Reworking a minibinder against FluMu protein gp41

The surface covered by this 87-residue minibinder ran from the target's N-terminal strand, across a patch of strands and loops, to a helical face that mixed nonpolar and charged side chains. The target was the Mu-like prophage FluMu protein gp41 from Neisseria.

Target sequence: MNQMQVKNEAADIQSVKLDYPIRVHTANGENLLESLPVRRLTVGDLRAVAGLKTDAEQELAMMARITGLVPEDLDLLDLADYQKLQLFFRNSAGGTGGTE

Starting binder: SEVLLDLKKGKPKRVRVEFPLLKPGEYAMVNIYDKDRPVEPVVNVVLENKDGEVTPIDRARKGYKPKVKVKEKDGKYVVEIEVTRLN

A model of the two together, with the target as the first chain:
């Protein structure tokens, strides 16, 4: 029997509301997700996805990492809601003070 | 929180994660990765404080089975996650 104990520090997690909620299958049955928690992207995320062959694969993997959606559930997102995630992603990657 | 596990078929592994108490509208997140599939999470658990009630929501890739328990102890949430790789 192996058990691992990890302590977490607080993370800045924001919420993105879904205009088109998705149904995911959990251990406790089906759950309707009306919003997604999203954390900020880190350099570690970039390193973890860097081996994927295409920009699209890298982006989707980064989205899975920051939202915690497994790839099967990420595939359920409406593109309009995915676009909201892309804006969040770009604003985070675009740096501070990049206001137009 | 990000946890990398060396998962073997049919051998559950347990992870214990502690979070500070959440204020309303706050989240806590745990991603669990399989050493064989380390790019994307194979299990995710989110805690949300919604109107004073904290509930866990787990998500898992096909081929993985999570079991999640959440307790409040000593002014912290203690989340116990058991992950079994099925194939």

All structures and outcomes here were predicted by a model, and real binding may differ. Each step was compared with the working design, meaning the best so far, and its replacements were carried forward only where stated.

The first step changed alanine 28 to methionine, methionine 29 to glutamine and valine 30 to asparagine, and scored below the starting design. In the binder's third strand, Met28 spread over target Asn8, Glu9, Ala10 and Ile13, while Asn30 hardly reached the target. Gln29 exchanged packing against target Pro37 and Thr67 for hydrogen bonds to the backbone of Pro37, Ile66 and Gly68. Burying polar groups may have cost more than those bonds repaid, though no replacement was isolated.

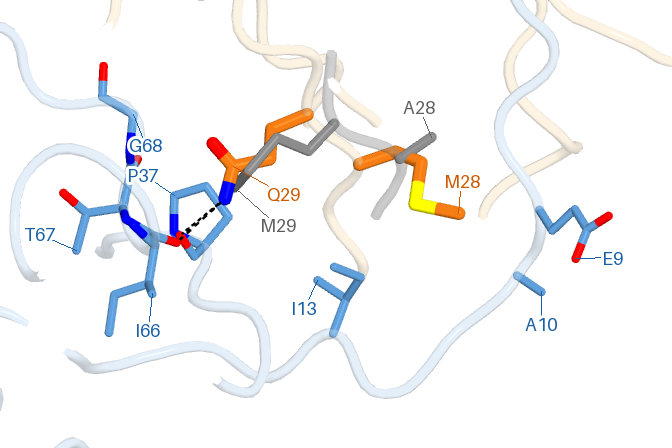
Methionine 29 to glutamine and alanine 28 to methionine, with old side chains gray, new ones orange, and target residues including Ile13, Pro37 and Thr67 blue. Only one of the repeated predictions is pictured each time, with dashes for its possible hydrogen bonds; the description keeps to bonds found in a majority of the models.

Changing arginine 59 to histidine was predicted to be harmless. This fifth-strand position shifted from target Leu69 to Val24, apparently an even trade of nonpolar partners.

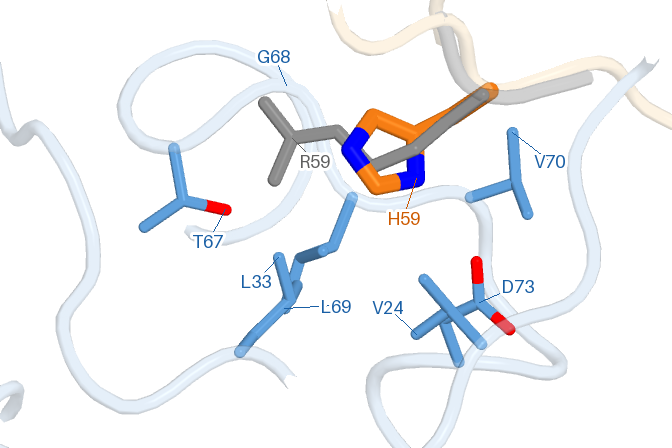
Arginine 59 to histidine, near target Val24 and Leu69.

With lysine 62 to tyrosine, the modelled interface held steady. The loop lysine had only grazed target Glu72, whereas tyrosine rested against it and formed a hydrogen bond through its own backbone. Extra contact did not necessarily make a better design.

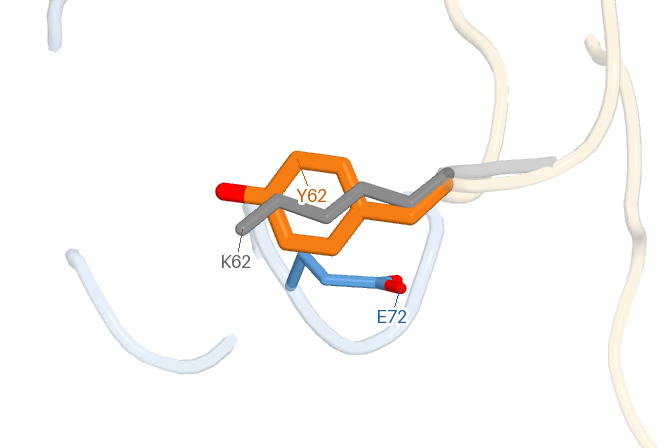
Lysine 62 to tyrosine, beside target Glu72.

Together, glutamate 2 to tyrosine, proline 38 to aspartate and proline 41 to phenylalanine were expected to reduce affinity sharply. Among these loop residues, Glu2 had formed a salt bridge with target Arg39, Pro38 had brushed target Arg65, and Pro41 had lain against target Ala64 and Arg65. The variant could not be placed reliably, so its contacts were unknown. Removing both prolines may have loosened the loop facing the helix.

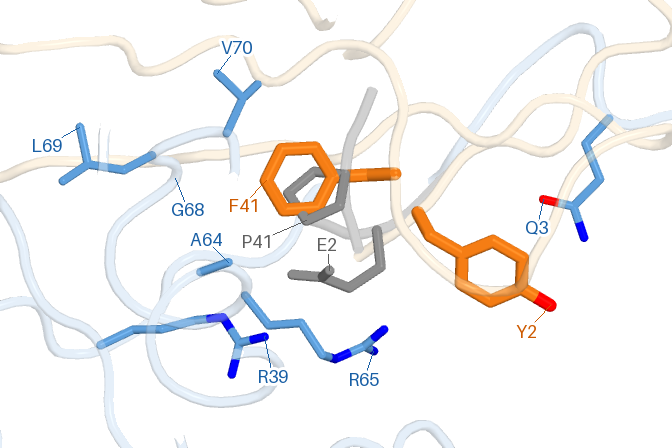
Proline 41 to phenylalanine and glutamate 2 to tyrosine, with target Arg39, Ala64 and Arg65.

Aspartate 58 to valine, in the fifth strand, scored level with the working design. Both residues touched target Ala27 and hydrogen-bonded to its backbone. Valine did so through its main chain, which suggested that the carboxylate was dispensable.

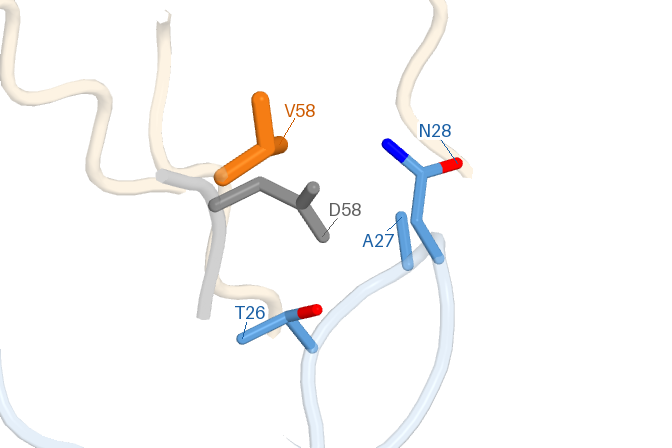
Aspartate 58 to valine, beside target Thr26, Ala27 and Asn28.

Changing leucine 5 to methionine left predicted affinity about the same. This first-strand position gave up only a marginal contact with target Met4, so there was probably little to lose.

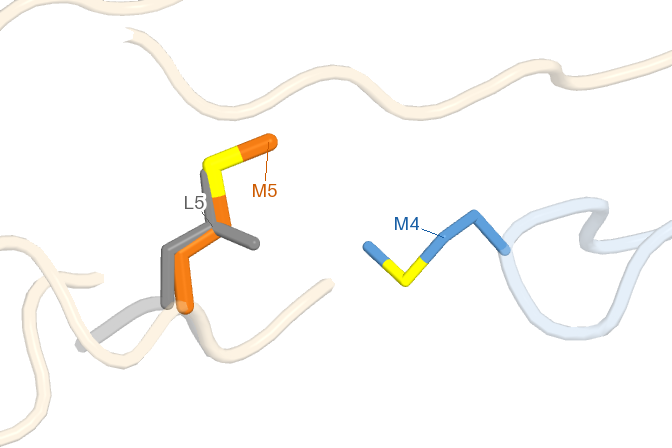
Leucine 5 to methionine, near target Met4.

Phenylalanine 19 to threonine was predicted to be harmless. Either side chain reached from the second strand to target Asn8, a contact that seemed not to need an aromatic ring.

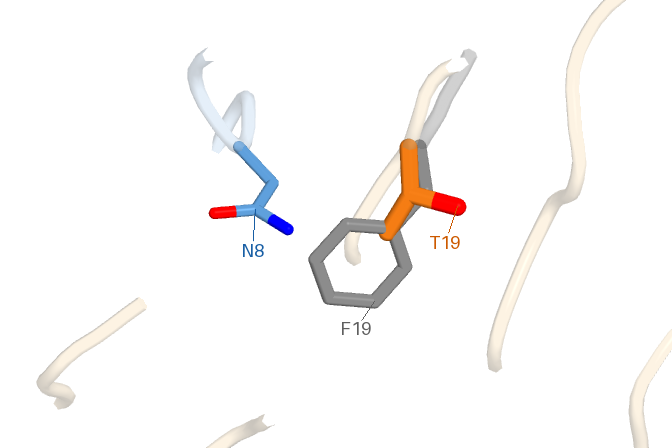
Phenylalanine 19 to threonine, beside target Asn8.

After lysine 13 to histidine, the modelled interface neither improved nor deteriorated. The lysine, also in the second strand, had merely skimmed target Asn2, and histidine found no lasting partner.

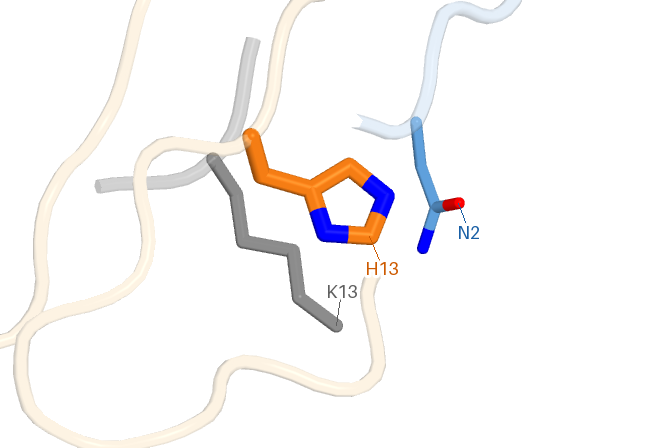
Lysine 13 to histidine, near target Asn2.

Arginine 59 to tyrosine was predicted to be harmful. The side chain left target Leu69 for Val24 and Leu33. Since histidine had made a similar move without penalty, the larger rigid ring may have fitted poorly, but the contacts alone did not explain the loss.

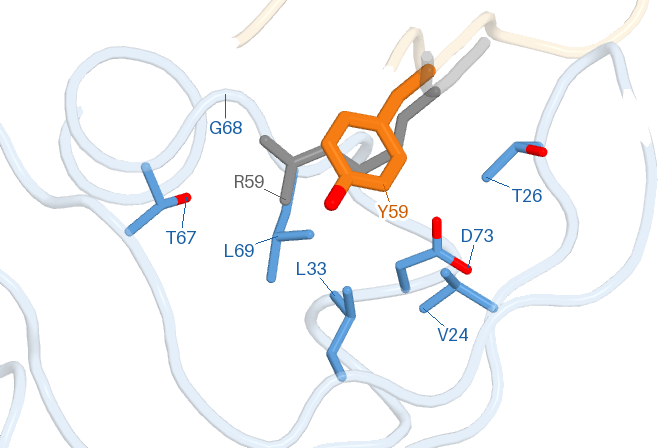
Arginine 59 to tyrosine, with target Val24, Leu33 and Leu69.

The next step combined tyrosine 27 to methionine, valine 39 to tyrosine and arginine 61 to serine, and the modelled interface improved. In the third strand, Met27 kept the packing against target Ile13 and Pro37 but lost the contact and hydrogen bond with Ser15. In the loops, Tyr39 reached target Leu52 instead of Val49 and retained its backbone hydrogen bond to target Arg65. Ser61 gave up target Val70 and Pro71, and held Glu72 by a hydrogen bond in place of a salt bridge.

Nearby, binder Pro41 settled against target Gly68, and the backbone of binder Lys62 bonded to target Glu72. Flexible methionine and a longer reach at position 39 may have suited the nonpolar patches, but the credit could not be divided. All three replacements entered the working design.

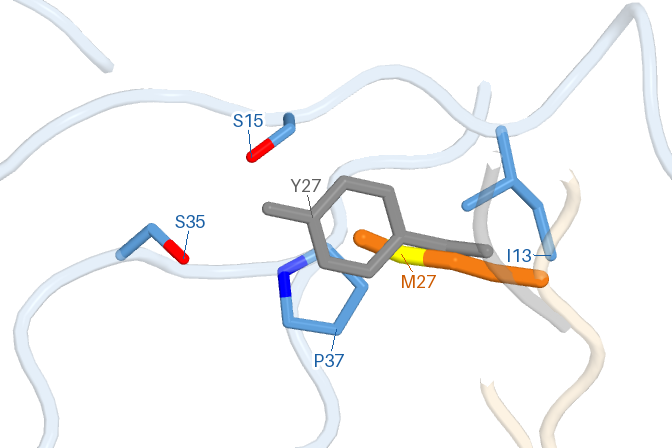
Tyrosine 27 to methionine, with target Ile13, Ser15, Ser35 and Pro37.

A variant with glutamate 26 to asparagine, arginine 37 to phenylalanine and glutamate 40 to aspartate scored far below the new working design. Third-strand Asn26 lost target Ala10, and loop residue Phe37 lost a faint contact with target Pro71. Glu40 had spanned target Ala61, Ala64 and Pro71, but aspartate, one methylene shorter, kept only Pro71. The backbones of binder Pro38 and Tyr39 also lost their hydrogen bonds to target Arg65. Although binder Tyr33 gained a bond to that arginine, the loop had plausibly slipped from its seat.

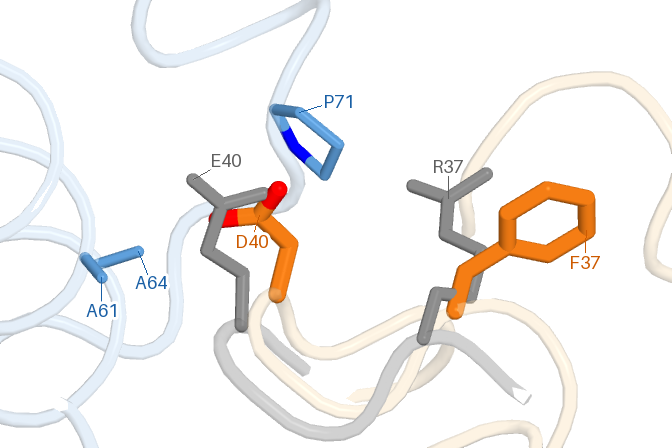
Glutamate 40 to aspartate and arginine 37 to phenylalanine, with target Ala61, Ala64 and Pro71.

With proline 20 to aspartate, tyrosine 39 to aspartate and glutamate 40 to aspartate, the modelled interface deteriorated severely. Loop position 20 lost its packing against target Gln5, Asp39 scarcely reached target Leu52, and Asp40 again kept only target Pro71. Binder Pro38 lost its bond to target Arg65, and binder Pro41 came away from Arg65 and Gly68. Sharing Asp40 with the previous step made that replacement a suspect, though it was never tried alone.

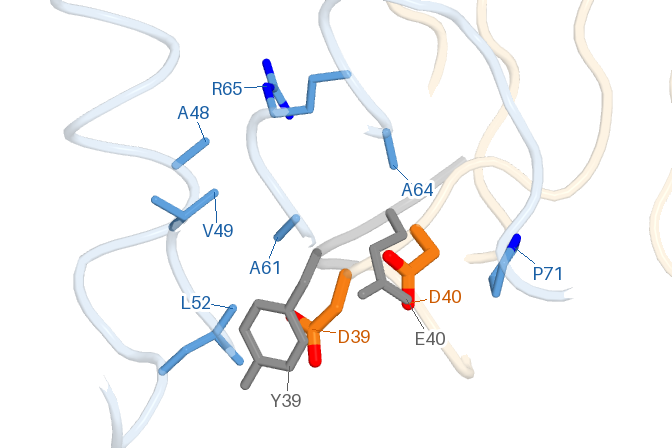
Tyrosine 39 to aspartate and glutamate 40 to aspartate, with target Leu52, Ala61, Arg65 and Pro71.

Asparagine 44 to leucine, in the fourth strand, was expected to reduce affinity. Leucine kept the contact with target Gly68 and added Leu69, but binder Pro41 lost its hold on Gly68. Glycine leaves the backbone exposed, so this spot may have suited a small amide better than a branched hydrocarbon.

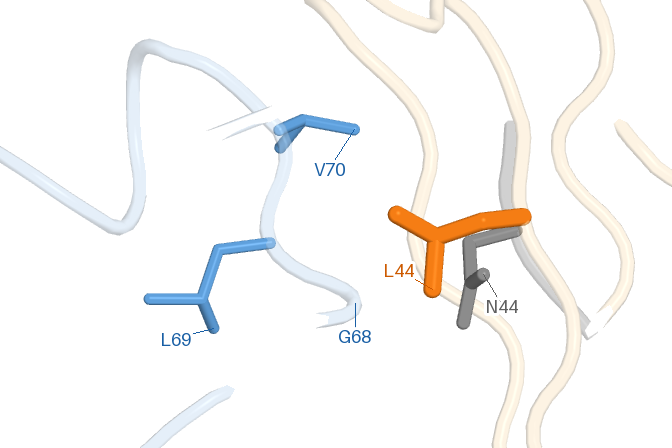
Asparagine 44 to leucine, beside target Gly68, Leu69 and Val70.

Changing arginine 59 to isoleucine scored on a par with the working design. By now the arginine only brushed target His25, Val70 and Asp73, whereas isoleucine packed against Val24 and Val70. Neither this nor new hydrogen bonds from binder Glu18 to the target's N-terminal region brought a net gain.

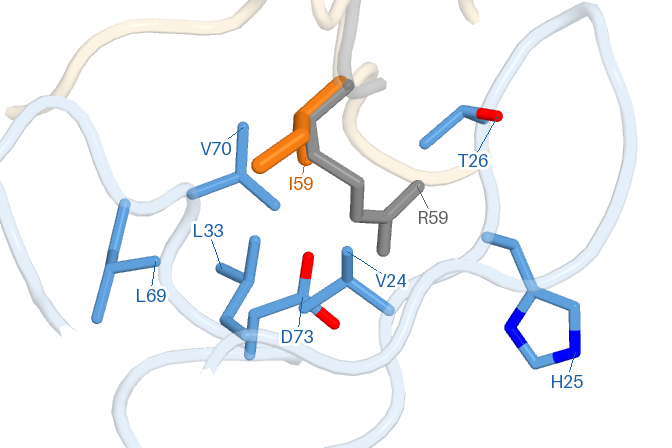
Arginine 59 to isoleucine, with target Val24, His25, Val70 and Asp73.

Leucine 21 to proline, glutamate 26 to aspartate and tyrosine 39 to phenylalanine were jointly predicted to be harmless. Loop position 21 stayed clear of the target, and Asp26 lost target Ala10. Phe39 preserved both the packing against target Leu52 and the backbone bond to Arg65, suggesting that the tyrosine hydroxyl mattered little.

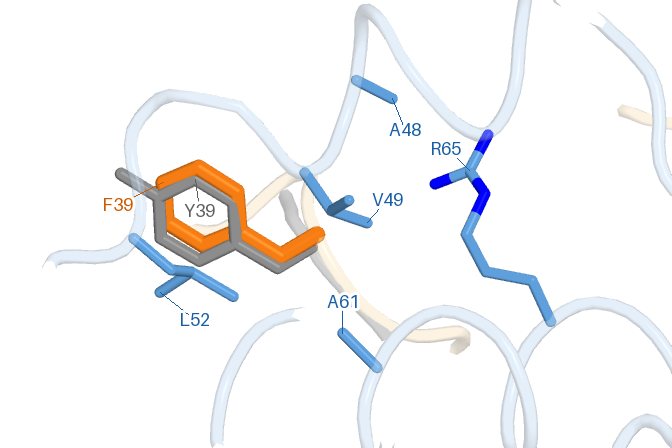
Tyrosine 39 to phenylalanine, with target Leu52 and Arg65.

Methionine 29 to phenylalanine left expected affinity essentially unchanged. The ring retained target Pro37, Arg39 and Thr67 and added Ile13 and Ile66, while the residue's backbone bonded to target Asn8. The site appeared to have room for a larger nonpolar group without rewarding it.

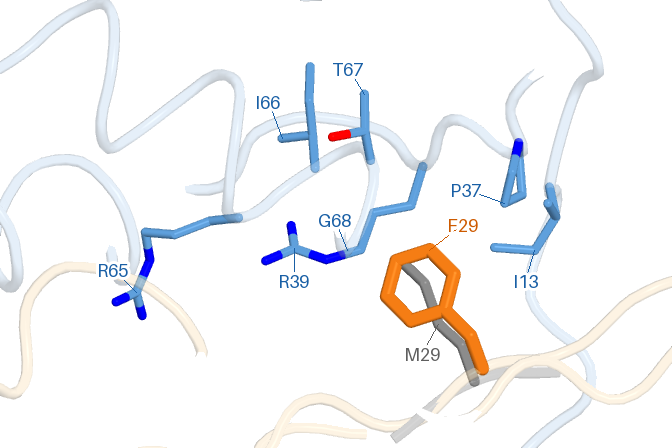
Methionine 29 to phenylalanine, with target Ile13, Pro37, Arg39, Ile66 and Thr67.

Proline 66 to arginine was predicted to be helpful. The proline, in the sixth strand, had made no consistent contact. Arginine hydrogen-bonded to the backbone of target His25 and lay against Ala27, although binder Met27 lost target Ile13. Its length probably let it carry a hydrogen-bond donor across a gap that proline could not span. The replacement joined the working design.

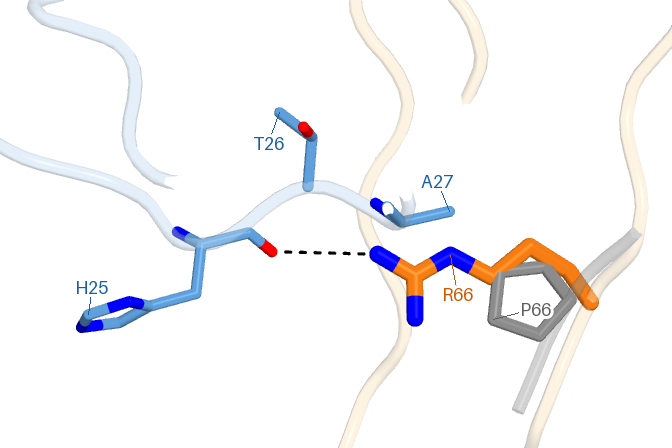
Proline 66 to arginine, beside target His25, Thr26 and Ala27.

Asparagine 31 to proline was expected to enhance affinity greatly, and it was kept. This third-strand position surrendered a hydrogen bond to the backbone of target Arg65 for a light touch on Gly68. Elsewhere, binder Pro41 gained target Leu69, and binder Glu2 moved its salt bridge from target Arg39 to Arg65, coming close to the like-charged target Asp45. Proline's own contacts did not explain so large a gain; its ring may have restrained the backbone in a shape that seated other residues better.

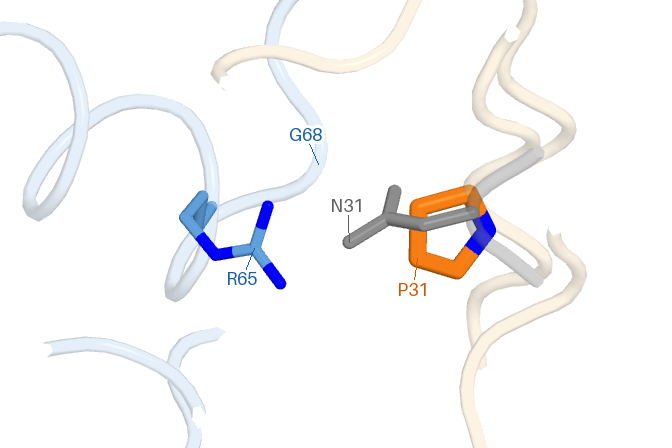
Asparagine 31 to proline, near target Arg65 and Gly68.

The best design thus carried Met27, Pro31, Tyr39, Ser61 and Arg66. It scored far above the start, and its interface was predicted with confidence.

Final binder: SEVLLDLKKGKPKRVRVEFPLLKPGEMAMVPIYDKDRPYEPVVNVVLENKDGEVTPIDRASKGYKRKVKVKEKDGKYVVEIEVTRLN

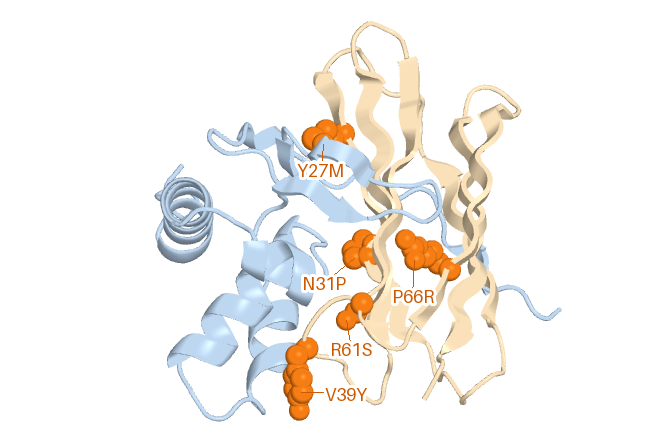
The whole final complex, with the target pale blue, the binder pale orange and side chains that differ from the start as orange spheres.

On the target's helical face, the predictions favored a closely seated binder loop at positions 38 to 41. It offered backbone hydrogen bonds to target Arg65, an aromatic ring at 39 for target Leu52, a glutamate at 40 long enough to cover target Ala61 and Ala64, and a proline at 41 against target Gly68. On the patch around target Pro37, they favored nonpolar binder side chains: methionine at 27 and methionine or phenylalanine at 29.

The clearest single predicted gains came from proline at binder position 31 and a long hydrogen-bond donor, arginine, at 66. In the final model, binder Arg14 and Arg16 also paired backbones with the target's N-terminal strand, binder Asn44 bonded to the backbone of target Gly68, and binder Ser61 and Arg59 met target Glu72 and Asp73, respectively.

The predictions argued against leucine at binder position 44 and tyrosine at 59. With less certainty, because those replacements came in groups, they also disfavored making positions 29 and 30 polar, shortening Glu40, placing aspartate at 39 or removing the prolines at 38 and 41.